Mutating a minibinder against a bacterial DUF86 domain-containing protein

Target, the DUF86 domain-containing protein: MRTDRLYLADITEAAEDIQRFIGTTTENEFVGHDMMKSAVLQKLMVIGEAASRISAELTARHPEIPWRDIAGFRNIAVHAYFSVDWRIVWATATKDVPALAEQILALQH

Starting binder, 83 residues: MSAAAAGRGALRYLIRLRVLMSMAEPPEELSEEKKALWLEAKEEIKKYSEDEIEAALEASMGEIKDESEILIIILAELKKQKR

Here is the predicted structure of the unmutated complex.
Amino acid sequence: MRTDRLYLADITEAAEDIQRFIGTTTENEFVGHDMMKSAVLQKLMVIGEAASRISAELTARHPEIPWRDIAGFRNIAVHAYFSVDWRIVWATATKDVPALAEQILALQH
Amino acid sequence: MSAAAAGRGALRYLIRLRVLMSMAEPPEELSEEKKALWLEAKEEIKKYSEDEIEAALEASMGEIKDESEILIIILAELKKQKR
Repeated sequence: MRTDRLYLADITEAAEDIQRFIGTTTENEFVGHDMMKSAVLQKLMVIGEAASRISAELTARHPEIPWRDIAGFRNIAVHAYFSVDWRIVWATATKDVPALAEQILALQH
Repeated sequence: MSAAAAGRGALRYLIRLRVLMSMAEPPEELSEEKKALWLEAKEEIKKYSEDEIEAALEASMGEIKDESEILIIILAELKKQKR
């Protein structure tokens, strides 16, 4: 049985993976890099799924974290293929995910 | 310090904005007039840089009462800042 602690770890681990996958890649290079794009999308789905499974008790204690919207990362991943929204994926992966990971790590203190 | 604090307050809205921009259809609860504005905003916001969008969000956070309207509100602020 998974606990909130395990789901939080899934989020921070996936965030670290995204950072490692991207490395020093620019946005223009990312858009043309099919393998990296697929890997980043998979990690966004992991983050969204883990956030959706966080208990109501934890989400109530930390309303400053947008649990519902983080679960929406799966929507970003799915719709990017159909609408060529790789700029949105890039902004999410390079700006939102690192900021979110910082907030999640603060919870584990 | 102030940028980091503003960034934390803005993060929820930035994520919401990006989730909404990834969707094909406007939120169902919007009026037909606002759905049309939402679709226009979705396309027009793409013309601005991420830094401009973040600045507009921070300038308009107090005006976001209904998060389904965030794209409309952000576009209005972007146009105002462009003048």

The site is mostly helical. The target offers nonpolar surface at Gly72, Phe73, Ile76, Ile88 and Ala91, among acidic Asp69 and Asp96 and basic Arg87 and Lys95. The binder lays its first helix across this surface, while its second and third helices reach the basic residues.

Nothing here is measured: both the structures and the effects on binding are computed predictions. Each mutant of the binder is compared with the baseline, the best design so far.

1. Q: With leucine 11 to histidine and lysine 46 to tryptophan, is the binder predicted to hold the target as well as before? A: No, less well. Leu11, in helix 1, lies against target Asp96 and Ala99, and Lys46, in helix 2, makes a backbone hydrogen bond to target Arg87. The mutant cannot be placed reliably, and neither mutation can be blamed alone.

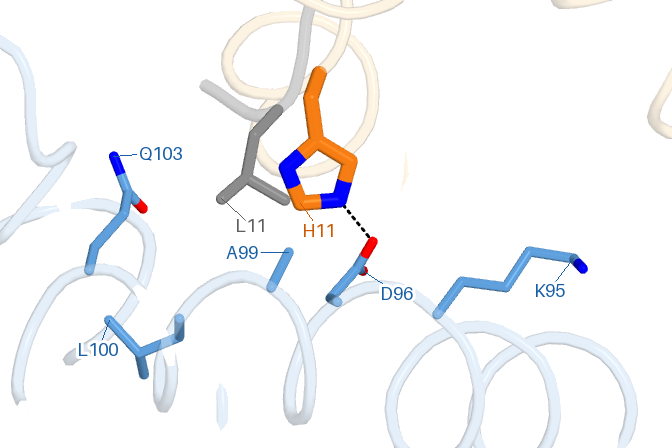
Leucine 11 to histidine near target Asp96 and Ala99, with the old side chain gray, the new one orange and target residues blue. These views use one predicted model apiece and draw its polar contacts as dashes; the discussion ignores those that don't recur across predictions.

2. Q: Is the predicted effect of arginine 18 to methionine and tyrosine 48 to tryptophan on affinity positive, negative or null? A: Strongly negative. Arg18, in helix 1, forms a salt bridge with target Asp96, while loop residue Tyr48 only grazes target Arg87. Methionine cannot supply that charge, a plausible cause, though the mutant has no dependable pose to inspect.

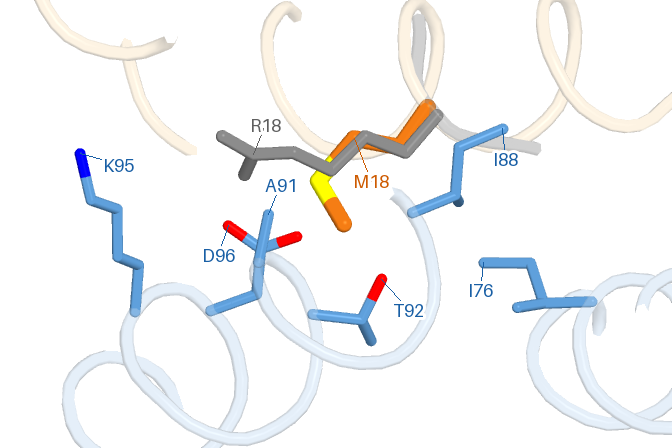
Arginine 18 to methionine, laid onto the baseline pose, near target Ala91 and Asp96.

3. Q: Is modelled binding lower or higher after valine 19 to leucine and serine 22 to proline? A: Much lower. Val19 and Ser22 rest on target Gly72 and Ile76, respectively. The mutant's placement is uncertain, but proline lacks the backbone hydrogen that helices use for bonding and may distort helix 1.

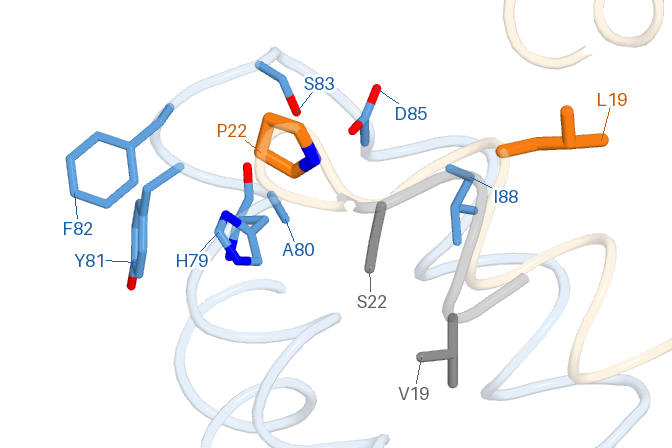
Valine 19 to leucine and serine 22 to proline, laid onto the baseline pose, near target His79 and Ile88.

4. Q: How would predicted binding shift if the binder took on lysine 46 to proline? A: It would likely weaken. Lys46 has a backbone hydrogen bond to target Arg87, and with proline no convincing arrangement emerges. The rigid ring may disturb the backbone of helix 2. The starting design remains the baseline.

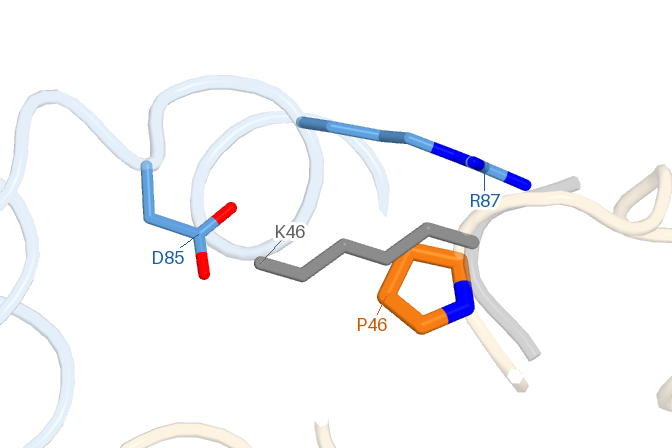
Lysine 46 to proline beside target Asp85 and Arg87.

5. Q: With valine 19 to isoleucine and glutamate 50 to methionine, is the binder expected to hold on as well as before? A: Yes, and even better. Val19 meets only target Gly72, whereas Ile19 also reaches Asp69 and Ile76. In helix 3, Met50 keeps glutamate's contact with target Ala91 and adds Arg87 and Ile88. Broader packing seems to outweigh the loss of binder Lys46's backbone hydrogen bond. Both mutations enter the baseline.

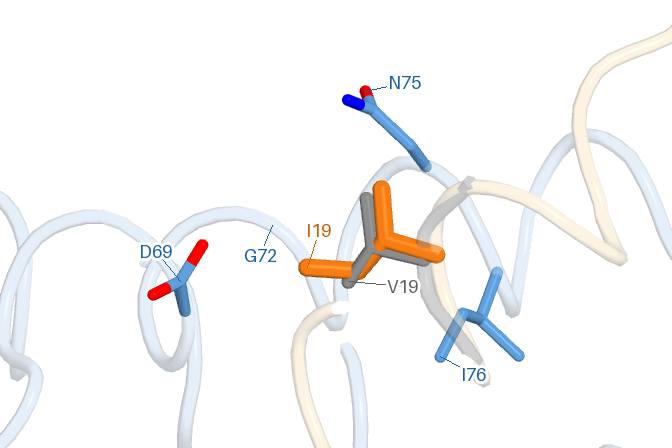
Valine 19 to isoleucine with target Asp69, Gly72 and Ile76.

6. Q: Is the computed effect of arginine 18 to tyrosine on affinity positive, negative or null? A: Strongly negative. Arg18 lies against target Ala91 and pairs with Asp96, and this single change leaves the binder without a trustworthy pose. An uncharged ring apparently cannot replace the flexible, positive side chain.

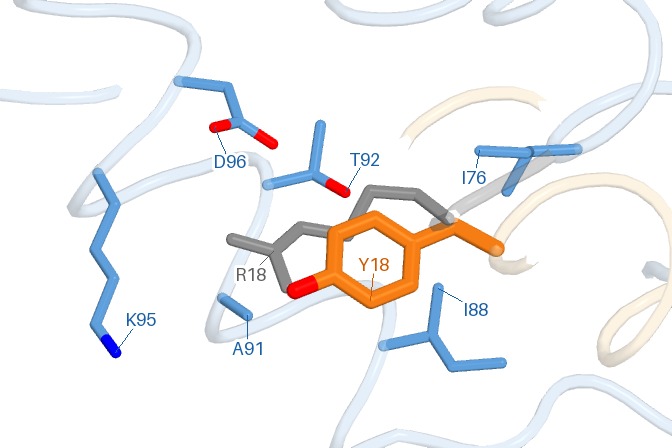
Arginine 18 to tyrosine near target Ala91 and Asp96.

7. Q: Is predicted binding lower or higher after methionine 50 to glutamate and glutamine 81 to arginine? A: Much lower. Glu50 gains a salt bridge with target Arg87 but gives up methionine's packing against Arg87, Ile88 and Ala91. Position 81, in helix 4, makes no lasting target contact in either form, so the lost packing is the likelier cause.

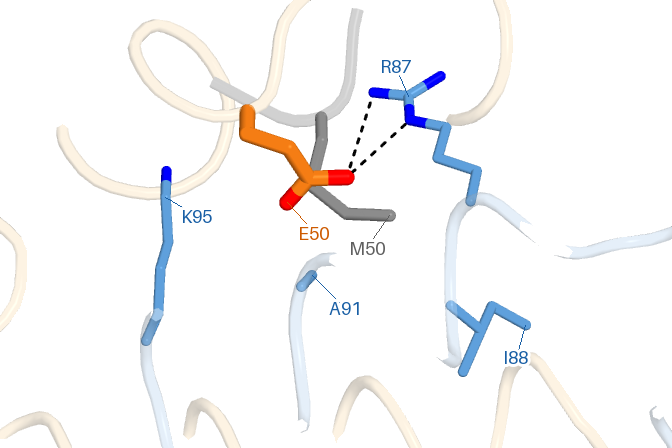
Methionine 50 to glutamate with target Arg87, Ile88 and Ala91.

8. Q: How would modelled binding shift with lysine 46 to leucine and glutamate 54 to tyrosine? A: It would likely weaken greatly. Leu46 gains contacts with target Asp85 and Arg87, but Tyr54, in helix 3, merely brushes target Ala91. The salt bridges from binder Glu54 and Asp51 to target Lys95 both disappear, which may cost more than the new contacts repay.

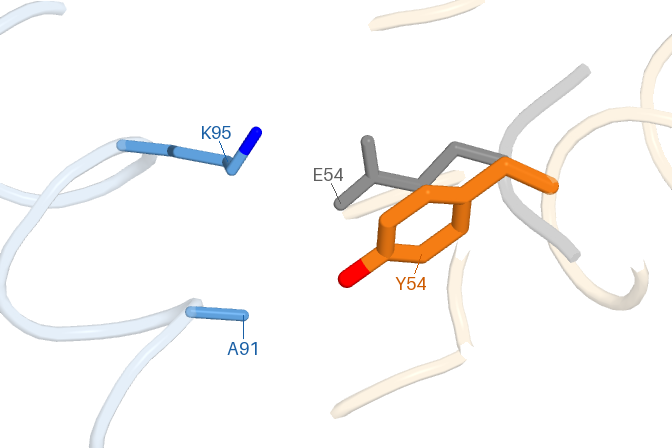
Glutamate 54 to tyrosine beside target Ala91 and Lys95.

9. Q: Is the binder predicted to hold on as well after leucine 14 to valine and arginine 18 to lysine? A: No, less well. Position 14, in helix 1, hardly reaches target Asp96 either way. Lys18 keeps the salt bridge to that aspartate and adds contacts with target Ile88 and Thr92, so the contacts do not explain the decline. Arginine's broader charged group may matter, as may valine's poorer fit to helices.

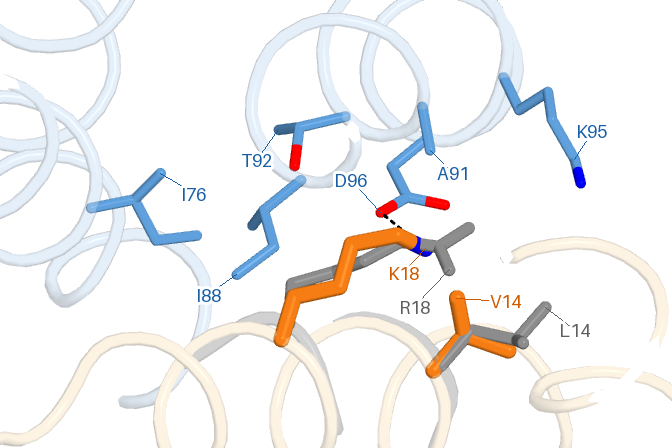
Arginine 18 to lysine and leucine 14 to valine near target Ile88, Thr92 and Asp96.

10. Q: Is the expected effect of leucine 11 to arginine on affinity positive, negative or null? A: Negative. Arg11 forms a salt bridge with target Asp96 but loses leucine's packing against Asp96 and Ala99. Since binder Arg18 already pairs with that aspartate, a second charge may be worth less than the nonpolar contact.

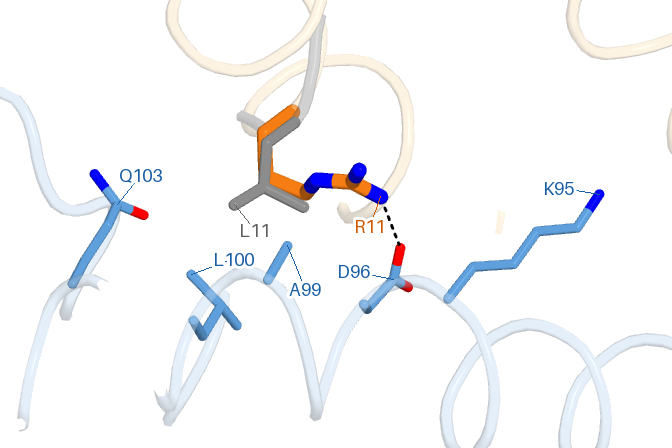
Leucine 11 to arginine with target Asp96 and Ala99.

11. Q: Is computed binding lower or higher after isoleucine 15 to arginine and arginine 18 to leucine? A: Much lower. Ile15, in helix 1, sits against target Asp69, Phe73 and Asp96. The mutant puts a charge there and removes Arg18's salt bridge. Either could hurt, and its position is too uncertain to show new contacts.

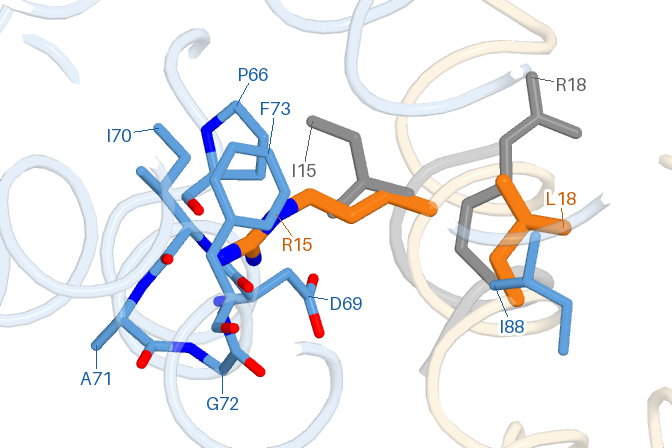
Arginine 18 to leucine and isoleucine 15 to arginine, laid onto the baseline pose, near target Asp69 and Phe73.

12. Q: How would predicted binding shift if the binder took on methionine 23 to glutamine? A: It would probably not shift. Met23, in a loop, has no consistent contact with the target, and Gln23 only skims target His79. The position seems peripheral, and the baseline keeps methionine.

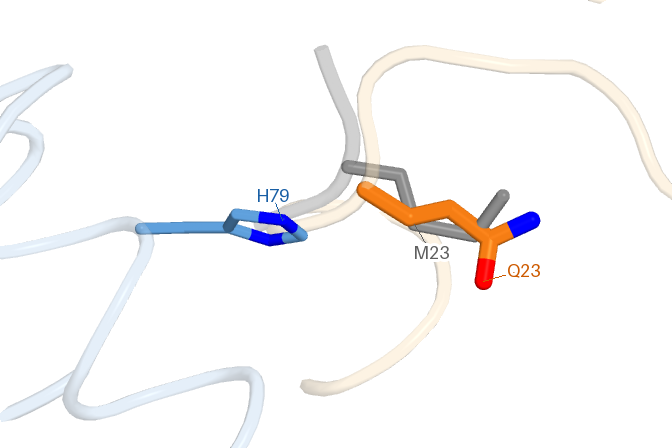
Methionine 23 to glutamine near target His79.

13. Q: With tyrosine 48 to aspartate and glutamate 54 to aspartate, does the modelled binder hold on as well as before? A: Yes, and even better. Asp48 retains the backbone hydrogen bond to target Arg87, and Asp54 the salt bridge to target Lys95. Binder Ser22 and Ile45 gain backbone hydrogen bonds to target His79 and Arg87, respectively. Added negative charge may suit this basic patch, though neither mutation is tested alone. Both join the baseline.

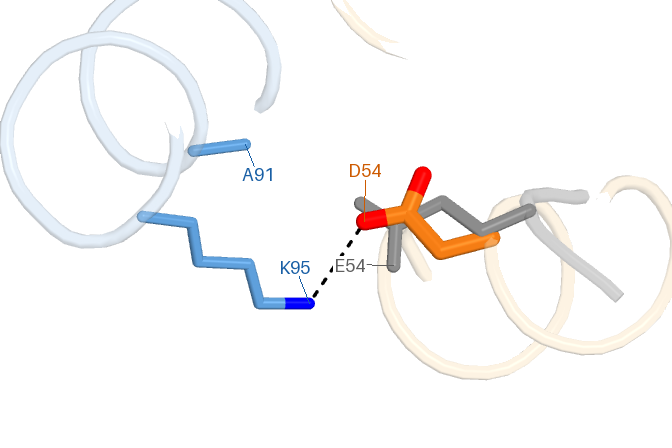
Glutamate 54 to aspartate beside target Ala91 and Lys95.

14. Q: Is the predicted effect of leucine 14 to isoleucine and isoleucine 19 to leucine on affinity positive, negative or null? A: Negative. Position 14 still just grazes target Asp96, and Leu19 meets target Asp69, Gly72 and Ile76 as isoleucine does. The unchanged contacts leave this unexplained, although side-chain branching could matter at either position.

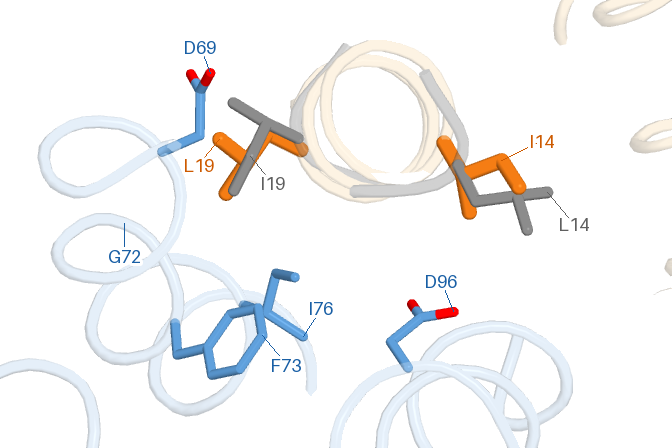
Isoleucine 19 to leucine and leucine 14 to isoleucine with target Asp69, Gly72, Ile76 and Asp96.

15. Q: Is modelled binding lower or higher after arginine 16 to tyrosine and methionine 21 to tryptophan? A: Much lower. In helix 1, Arg16 forms a salt bridge with target Asp69, which Tyr16 scarcely reaches. Trp21 keeps methionine's contact with target Ile88, while binder Ile45 loses its hydrogen bond to target Arg87. The missing charge pair is a likely cause, but tryptophan's bulk may contribute.

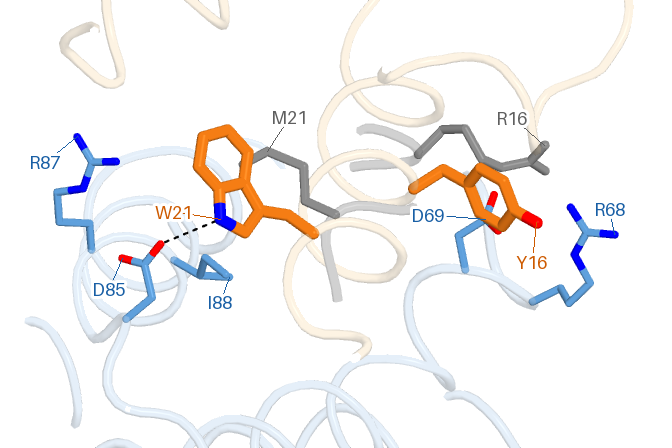
Methionine 21 to tryptophan and arginine 16 to tyrosine near target Asp69, Arg87 and Ile88.

16. Q: How would computed binding shift with isoleucine 45 to leucine? A: It would probably strengthen. Leu45, in helix 2, keeps the backbone hydrogen bond to target Arg87, while binder Lys46 loses its own. Binder Arg16 also no longer sits close to the like charge of target Arg68. These contacts give no clear explanation, though leucine generally suits helices better. The mutation joins the baseline.

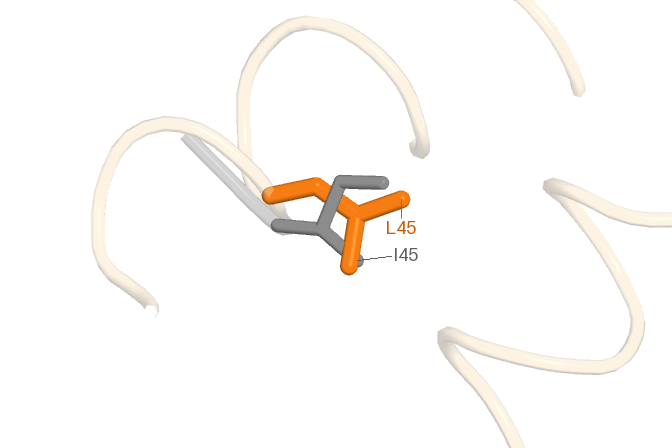
Isoleucine 45 to leucine, with no target residue close enough to be drawn.

17. Q: Is the binder expected to hold on as well after arginine 18 to asparagine? A: No, far less well. Asn18 still touches target Ile88, but it loses the packing against Ala91 and Asp96, and a hydrogen bond to Asp96 replaces the salt bridge. A short, neutral side chain appears to be a poor substitute.

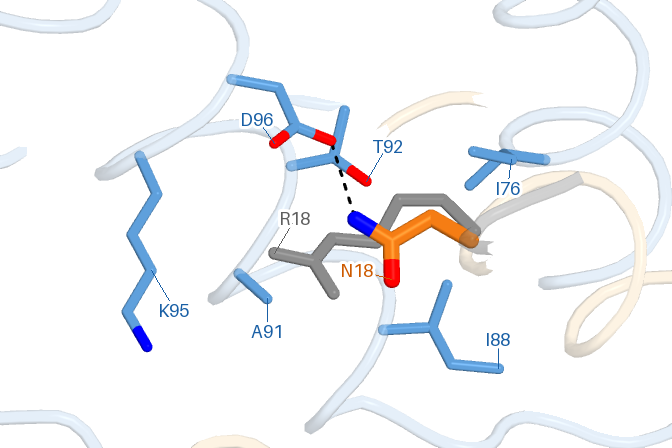
Arginine 18 to asparagine with target Ile88, Ala91 and Asp96.

18. Q: Is the predicted effect of arginine 18 to serine and lysine 46 to phenylalanine on affinity positive, negative or null? A: Strongly negative. Lys46 only brushes target Arg87, whereas Arg18 supplies packing and the salt bridge to target Asp96. The mutant has no reliable placement. Losing arginine probably dominates, given the single mutations there, but Phe46 may also hurt.

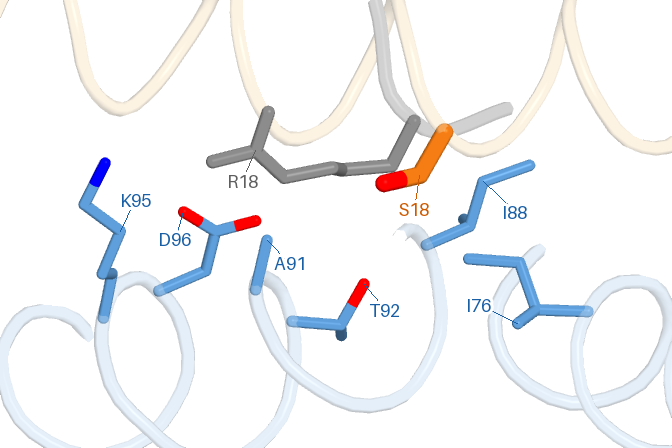
Arginine 18 to serine, laid onto the baseline pose, near target Ile88, Ala91 and Asp96.

The best design overall is mutant 16: MSAAAAGRGALRYLIRLRILMSMAEPPEELSEEKKALWLEAKEELKKDSMDEIDAALEASMGEIKDESEILIIILAELKKQKR

It carries valine 19 to isoleucine, isoleucine 45 to leucine, tyrosine 48 to aspartate, glutamate 50 to methionine and glutamate 54 to aspartate. It is predicted to bind far better than the starting design, with a confidently modelled interface.

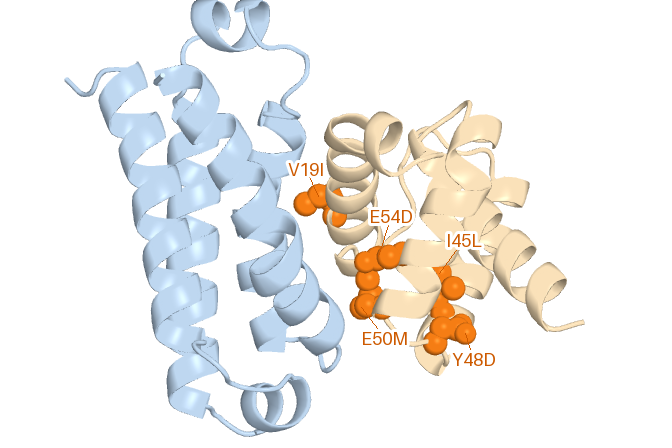
The final complex, with the target pale blue, the binder pale orange and side chains that differ from the start as orange spheres.

The predictions favor a binder whose first helix presents positive charges to the target's aspartates. Arg18, facing target Asp96, has the strongest support: every mutant replacing it fares worse, with the one carrying lysine losing least. Arg16, facing target Asp69, also appears useful. Around them, the favored design has nonpolar side chains: Leu11 against target Ala99, Ile15 against target Phe73, Ile19 over target Gly72 and Ile76, and Met21 against target Ile88.

At the target's basic patch, the predictions favor binder Met50 for packing against Arg87 and Ala91, acidic binder residues at 51 and 54 to pair with Lys95, and binder Leu45 and Asp48, which make backbone hydrogen bonds to Arg87. Several of these preferences rest on paired mutations or on contacts alone. The predictions argue against proline in the contacting helices, aromatic rings in place of charge pairs, and new salt bridges gained at the cost of packing at binder positions 11 and 50.